# Minibinder changes against a polysaccharide pyruvyl transferase domain-containing protein

Target, from Micrococcales: MRAVVLWASDASTNLGVRALARGSRDLLRRVWPDVEVEFVDFGHRPEQLRFGRKRSLIRERVLREHGMMTWLRSFDLVWDTRSGDSFADIYGLDRHLKMSMLYEFAQQAGVPTVLAPQTIGPFGSRTGRLAARRNMRRSSLVYARDPASVAAARELGRPVDRLASDLVFGIDQPTPSTGHDVLLNVSGLLWKPNSHVDSERYQRFVRATIAGLLDAGRGVTLLPHVLDSADHDNDVPVSRMLADEYDGRIDLHVPTDLDDVRETIAGSAVVIGSRMHACLNAVSTGTPAIAISYSRKFKPLFDEIGWPHVHALGEPDALAAQVVATATGPSLTADAEAARDRGREAITAIESDLRALL

Starting minibinder, 83 residues: MSDDDDEAFDLTPEEQRFLLMGQLGLRSKDPELNERQEAFNERIHESWEAFSPAERRRYFRLQRRLLREYRRSRRRGRFRWPR

Co-folded model of the target and the binder:
Amino acid sequence: MRAVVLWASDASTNLGVRALARGSRDLLRRVWPDVEVEFVDFGHRPEQLRFGRKRSLIRERVLREHGMMTWLRSFDLVWDTRSGDSFADIYGLDRHLKMSMLYEFAQQAGVPTVLAPQTIGPFGSRTGRLAARRNMRRSSLVYARDPASVAAARELGRPVDRLASDLVFGIDQPTPSTGHDVLLNVSGLLWKPNSHVDSERYQRFVRATIAGLLDAGRGVTLLPHVLDSADHDNDVPVSRMLADEYDGRIDLHVPTDLDDVRETIAGSAVVIGSRMHACLNAVSTGTPAIAISYSRKFKPLFDEIGWPHVHALGEPDALAAQVVATATGPSLTADAEAARDRGREAITAIESDLRALL
Amino acid sequence: MSDDDDEAFDLTPEEQRFLLMGQLGLRSKDPELNERQEAFNERIHESWEAFSPAERRRYFRLQRRLLREYRRSRRRGRFRWPR
């Protein structure tokens, strides 16, 4: 059994895309334990795939100079993630058409094609809509991760097979590491002047939260989010500075990879964080998350699994007091485990669909 | 010529870079720039329903123009990302 996962890779600089790749791999391995999974995206592709221009794809399909069709026929399944939200033409019509052509060529090769749980649409051009409609009609299975995508699929004339959850819920459950109390993710991006929030307000929120947690007698461990080689140091300098400033009253854990992050989070009482992926890693492992959102895409994903603890960065002292009260109040572990189980239930349903397909 | 159509969006050089990167399937290795690219895409998504049909056509013409200019500049060896 060989499967190709399109548009997600463990080597991606985008943390959400890495989670999509891992969730896809782990899901497919639970269905077919011996499956060989190949990851393909724009930066990580085999020499058989000439993806620079649409005409290069068409030339290869006709002339067969690099073996693309033979390579496609070597797979038993195409699992197309569209990087979670790239199944749309508004972010780049040329990219949408190239992704759609590869998917179509896999269908022409006689390989079962599946649109993994993802955002579907919007489609603002006639060409973009026609390509999407064609891909969906010939798909063996189509999954959405949100209700707007279910509606979009209906408008395209191919209803989804399921409203599912984010592929982060497909990642295997970690073995918890040594237990921590409160994990606090401080974003180095938001700490410095940035285009999302007032960095001085963010700094004040962070310090007020630490102070409130310490006053409540809670153990605080800073958790930088370090999944990319160039990126992992962004949160580390501010976390080291804060750890030094508190002179041993708070701890620091610098993770080495996604597994370390998830194991550390799973061994902890609660995560407070402004990185969506830290909070998704928490809820998907059954650890409570108090999310400080600077992006509107956080809330719809958490709403689908019934997790309500998502806050916008507002007045820093009031927000810190609210966050500390939540973290120090009645345990949210049972609620987090229920939210994890809701998210994973949709993944289990996909596993059953795939066993029936092949 | 459709140059007048592009003025309606008033995209900064950085936003034009993000739109072009979206078409190429590229992400910056700089995490801060990557986060701003995601924010730009989110803003386009949230604003999309407010675009008139004419604005939507101008937006896709802008996408094509940026891609055409990129390809022309690459052949001459002079392409530089907007900063």

The site centred on target residues D89 to R95, where I90 and Y91, with nearby P122, offered a nonpolar surface. Around it lay the target's basic residues R53, R275, R296 and K297. The binder approached mainly through helices 2 and 3.

All structures and binding outcomes here were predicted by computer, and none was measured. Each candidate was made from the incumbent, the best design so far, and compared with it.

1. E35R with Y59F greatly reduced predicted binding. On binder helix 2, E35 had formed a salt bridge with target R275 and a hydrogen bond with Y294, so an arginine there probably met repulsion. On helix 3, Y59F removed the hydroxyl able to bond to the backbone of target I90. The candidate could not be placed reliably on the target, and either change may have contributed.

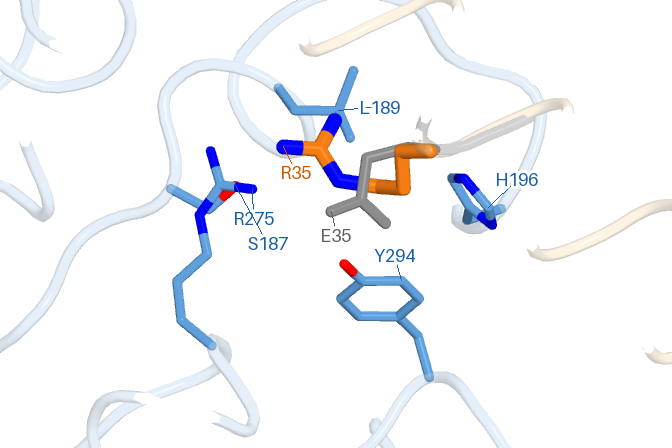
E35R laid onto the earlier pose, with the old side chain gray, the new one orange, and target residues including L189, R275 and Y294 blue. Only one of the repeated predictions is pictured each time, with dashes for its possible hydrogen bonds; only those that persist from model to model count as bonds in the text.

2. L19G and E35Q also left predicted binding much reduced, with no dependable model of the complex. Glutamine kept the size of binder E35 but lacked the charge that paired with target R275. Binder L19 had only grazed target I90 and Y91, although glycine may have destabilized helix 1.

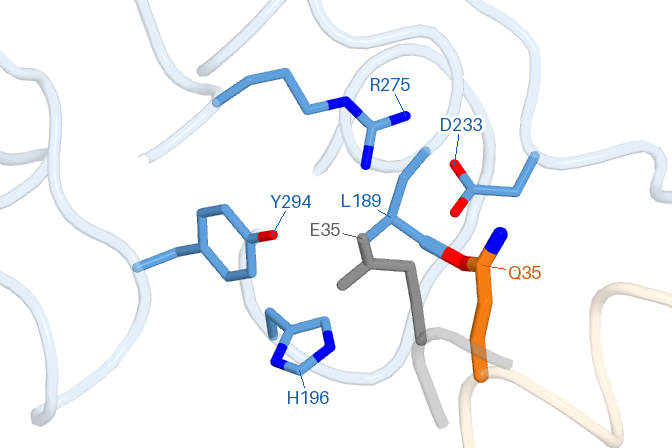
E35Q beside target L189, R275 and Y294.

3. With P31R and N41M, predicted binding was sharply reduced. On helix 2, binder P31 had made slight contact with target N234, while N41 had rested against target Y91. Both replacements were longer and may have fitted poorly, but their placement was too uncertain to tell.

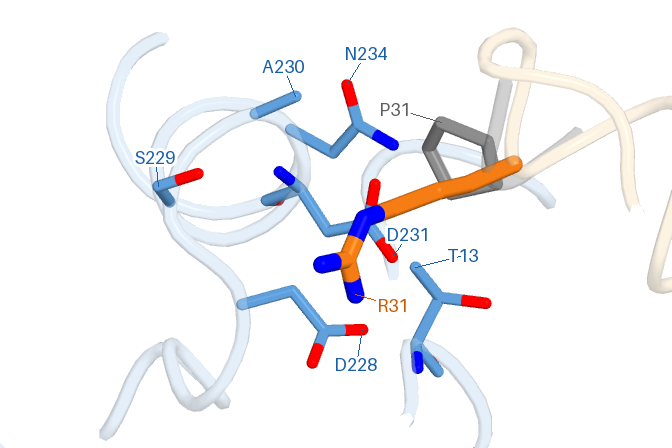
P31R overlaid on the earlier pose, near target T13, S229 and N234.

4. G22A together with Y59F reduced predicted binding by a wide margin. On helix 1, the backbone hydrogen bond from binder residue 22 to target R95 disappeared. Binder F59, lacking the hydroxyl, lost the bond to the target I90 backbone and hardly reached that residue. Elsewhere, binder I44 lost contact with I90, and binder E35 with target L189 and Y294. Two small changes thus appeared to loosen a broad area, though their shares could not be separated.

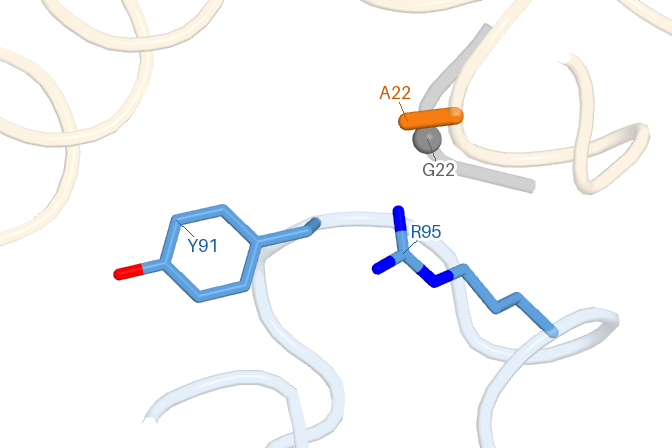
G22A beside target Y91 and R95.

5. After E46Q and F60R, predicted binding was heavily reduced. Binder E46 on helix 2 had formed a salt bridge with target R296, which neutral glutamine could not keep. The ring of binder F60 on helix 3 had lain against target D89, L93, G124 and S125, a surface probably less suited to a flexible, charged arginine. No trustworthy bound arrangement emerged.

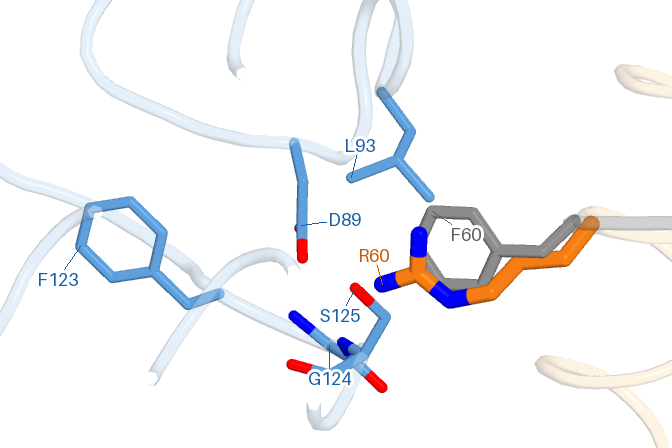
F60R superimposed on the earlier pose, among target D89, L93, G124 and S125.

6. Q23S plus N41L strongly reduced predicted binding and left the binder's position unresolved. Binder Q23 on helix 1 had skimmed the target around G92 and R95, which serine may have been too short to reach. Leucine made binder position 41 more hydrophobic beside target Y91, but gave up asparagine's compact polar amide.

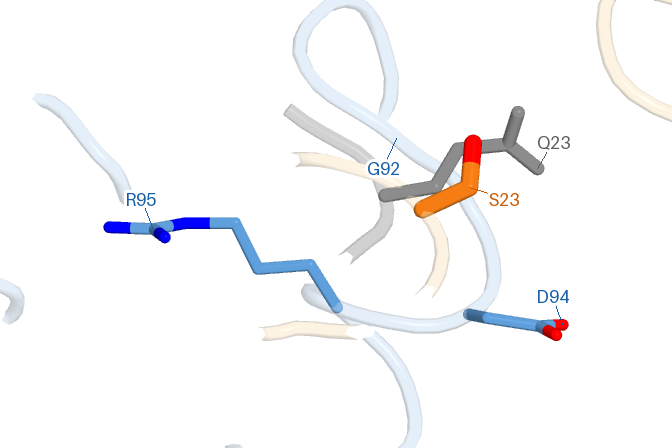
Q23S near target G92, D94 and R95.

7. For L24A with L67R, predicted binding was again greatly reduced. Binder L24 on helix 1 had only brushed target F42, and L67 on helix 3 had leaned on target D94. Arginine could in principle pair with that aspartate, but there was no reliable complex to inspect, and the earlier contacts did not explain so large a loss.

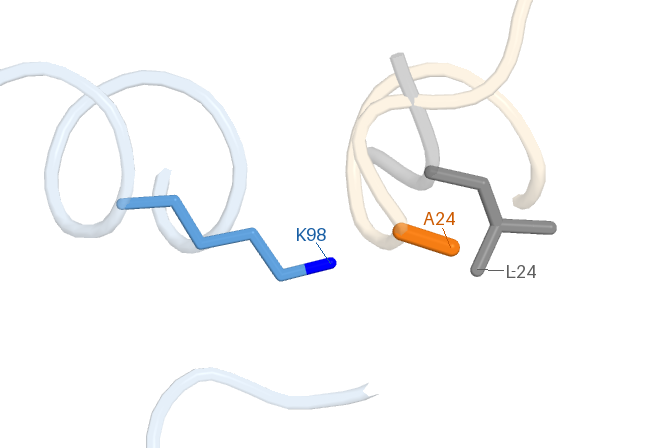
L24A with target K98.

8. A8D and E46D improved predicted binding, and both were carried into the new incumbent. Binder position 8, in a loop, had no consistent target contact before or after. Binder D46 kept the salt bridge to target R296 with a side chain one carbon shorter. Binder P31 gained contact with target D233, and binder Q63 moved a hydrogen bond from the backbone of target I90 to that of D89. The shorter acid may have let the binder settle differently, but its effect was not isolated.

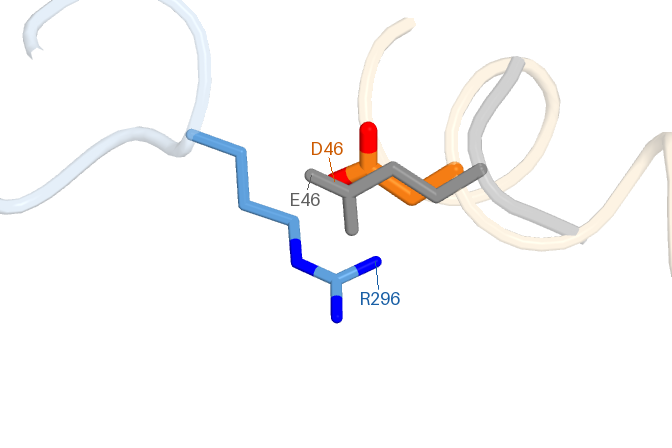
E46D beside target R296.

9. Q23Y combined with A39G reduced predicted binding severely, and no convincing complex formed. In the incumbent, binder Q23 sat against target G92, where a tyrosine ring may have been too bulky. Binder A39 only lightly touched target H196, but glycine could have weakened helix 2.

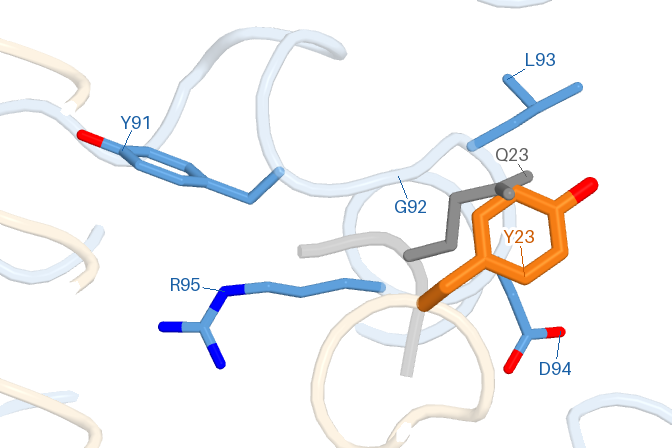
Q23Y along target residues Y91 to R95.

10. With G22E and N41I, predicted binding was greatly reduced. Yet the modelled contacts looked favorable: binder E22 lay against target Y91 and gained a salt bridge and a backbone hydrogen bond with R95, while binder I41 kept the contact with Y91. Binder E32 parted from target H232, but overall the contacts did not account for the result.

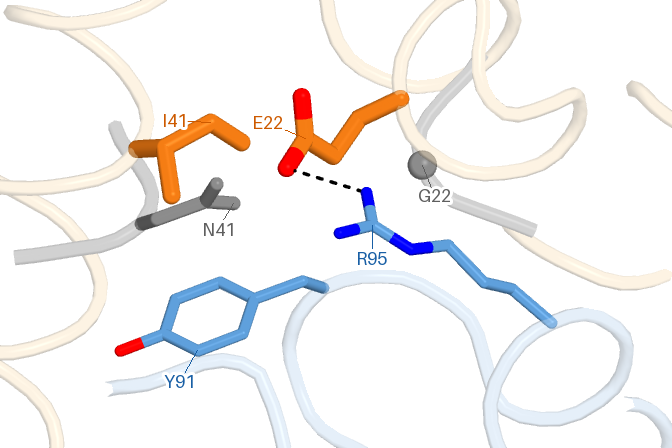
G22E and N41I near target Y91 and R95.

11. D46E and R71D left predicted binding essentially unchanged, so the incumbent stayed. On helix 3, binder R71 had paired with target D94 while lying against the like-charged R53. D71 formed a salt bridge with R53 instead, whereas the restored binder E46 made no lasting contact with target R296. A gain at one position may have offset a loss at the other.

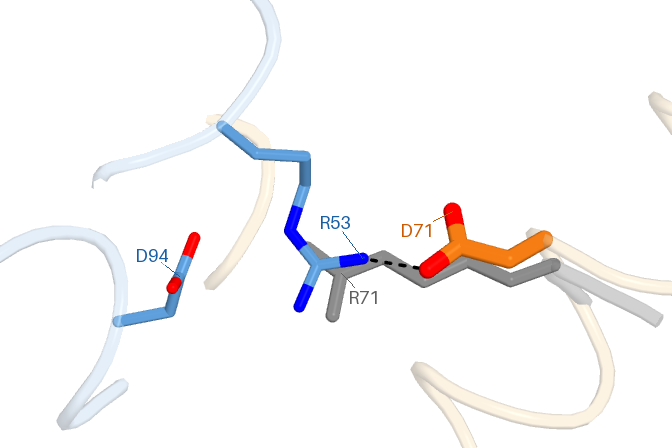
R71D with target R53 and D94.

12. E42Q with L67K gave much reduced predicted binding. On helix 2, binder E42 had contacted target K297, but neutral Q42 found no regular partner. Binder K67 gained a salt bridge with target D94, yet also came near the positive K54. Binder E32 and E35 lost their contacts with target H232 and L189 respectively, suggesting a disturbance along helix 2.

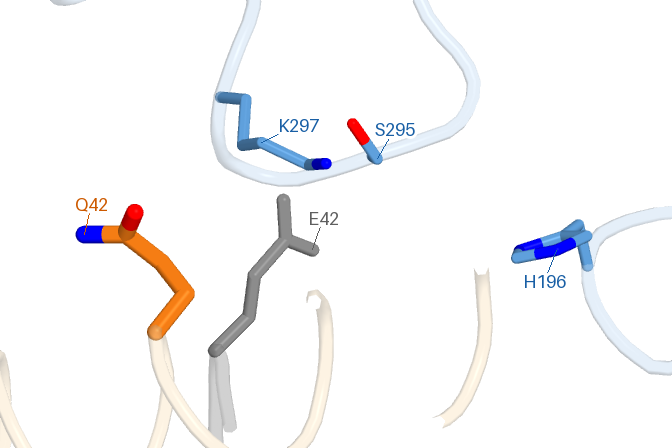
E42Q among target H196, S295 and K297.

13. When D46E was paired with F60L, predicted binding was sharply reduced, and the binding geometry became uncertain. Glutamate at binder position 46 had been tolerated in the starting design and in candidate 11, making F60L the likelier cause. Leucine, though hydrophobic, probably could not replace the flat ring against target D89, I90, G124 and S125.

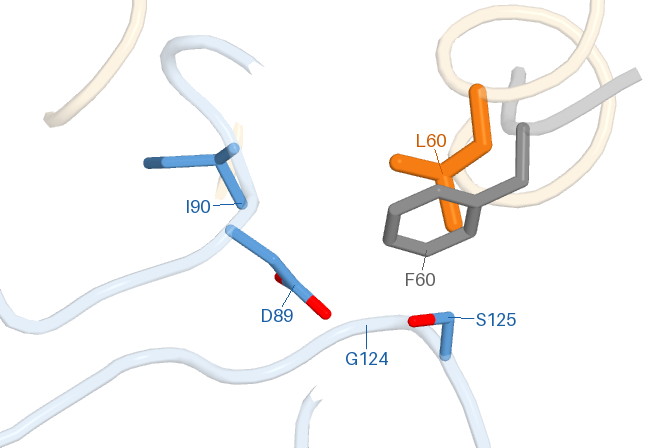
F60L beside target D89, I90, G124 and S125.

14. With R27E and R71Y, predicted binding was improved, and this candidate became the incumbent. In a binder loop, R27 had scarcely reached target N14, whereas E27 hydrogen-bonded to T13. Binder Y71 gave up the salt bridge to target D94 but lay against R53 without charge repulsion; aromatic rings often suit arginine's flat, charged end. Binder E32 gained a salt bridge with target K192, and A39 and H45 gained contacts with target H196 and K297 respectively, while contacts with target S229, H232 and D233 were lost. Either change, or both, could have brought the gain.

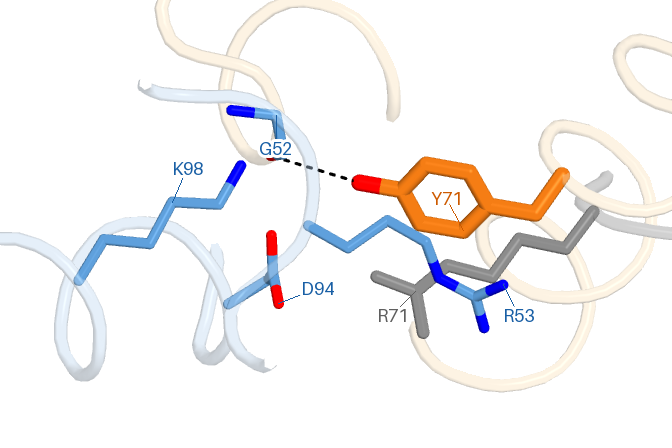
R71Y near target G52, R53, D94 and K98.

Candidate 14 was the best design overall, carrying A8D, R27E, E46D and R71Y. Its predicted binding was improved over the start, and its interface was modelled with confidence.

Final sequence: MSDDDDEDFDLTPEEQRFLLMGQLGLESKDPELNERQEAFNERIHDSWEAFSPAERRRYFRLQRRLLREYYRSRRRGRFRWPR

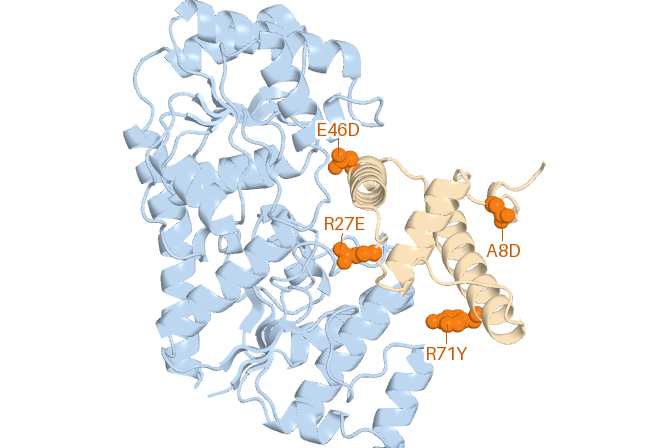
The final complex, with the target pale blue, the binder pale orange and the side chains that differ from the start as orange spheres.

## What the predictions favored

Because changes came in pairs, preferences at single positions remained inferences. The final interface rested on binder N41, I44, H45, W48, Y59, F60 and Q63, gathered around target D89 to L93 and P122 to S125. Here the predictions favored an aromatic ring at binder position 60, a tyrosine at 59 able to bond to the target backbone, and asparagine at 41. Every candidate with a hydrophobic replacement at 41 fared far worse.

Around this core, they favored binder acids facing target bases: E35 at R275, D46 at R296, E32 at K192 and possibly E42 near K297. The best design also placed a hydrogen-bond acceptor at 27, by target T13, and an uncharged aromatic at 71, against target R53.

The predictions argued against neutralizing or reversing binder E35, replacing L67 with a basic residue, enlarging G22, resizing Q23 or introducing glycine into the helices. A new salt bridge was not sufficient for improved predicted binding; both improved candidates kept the core side chains intact.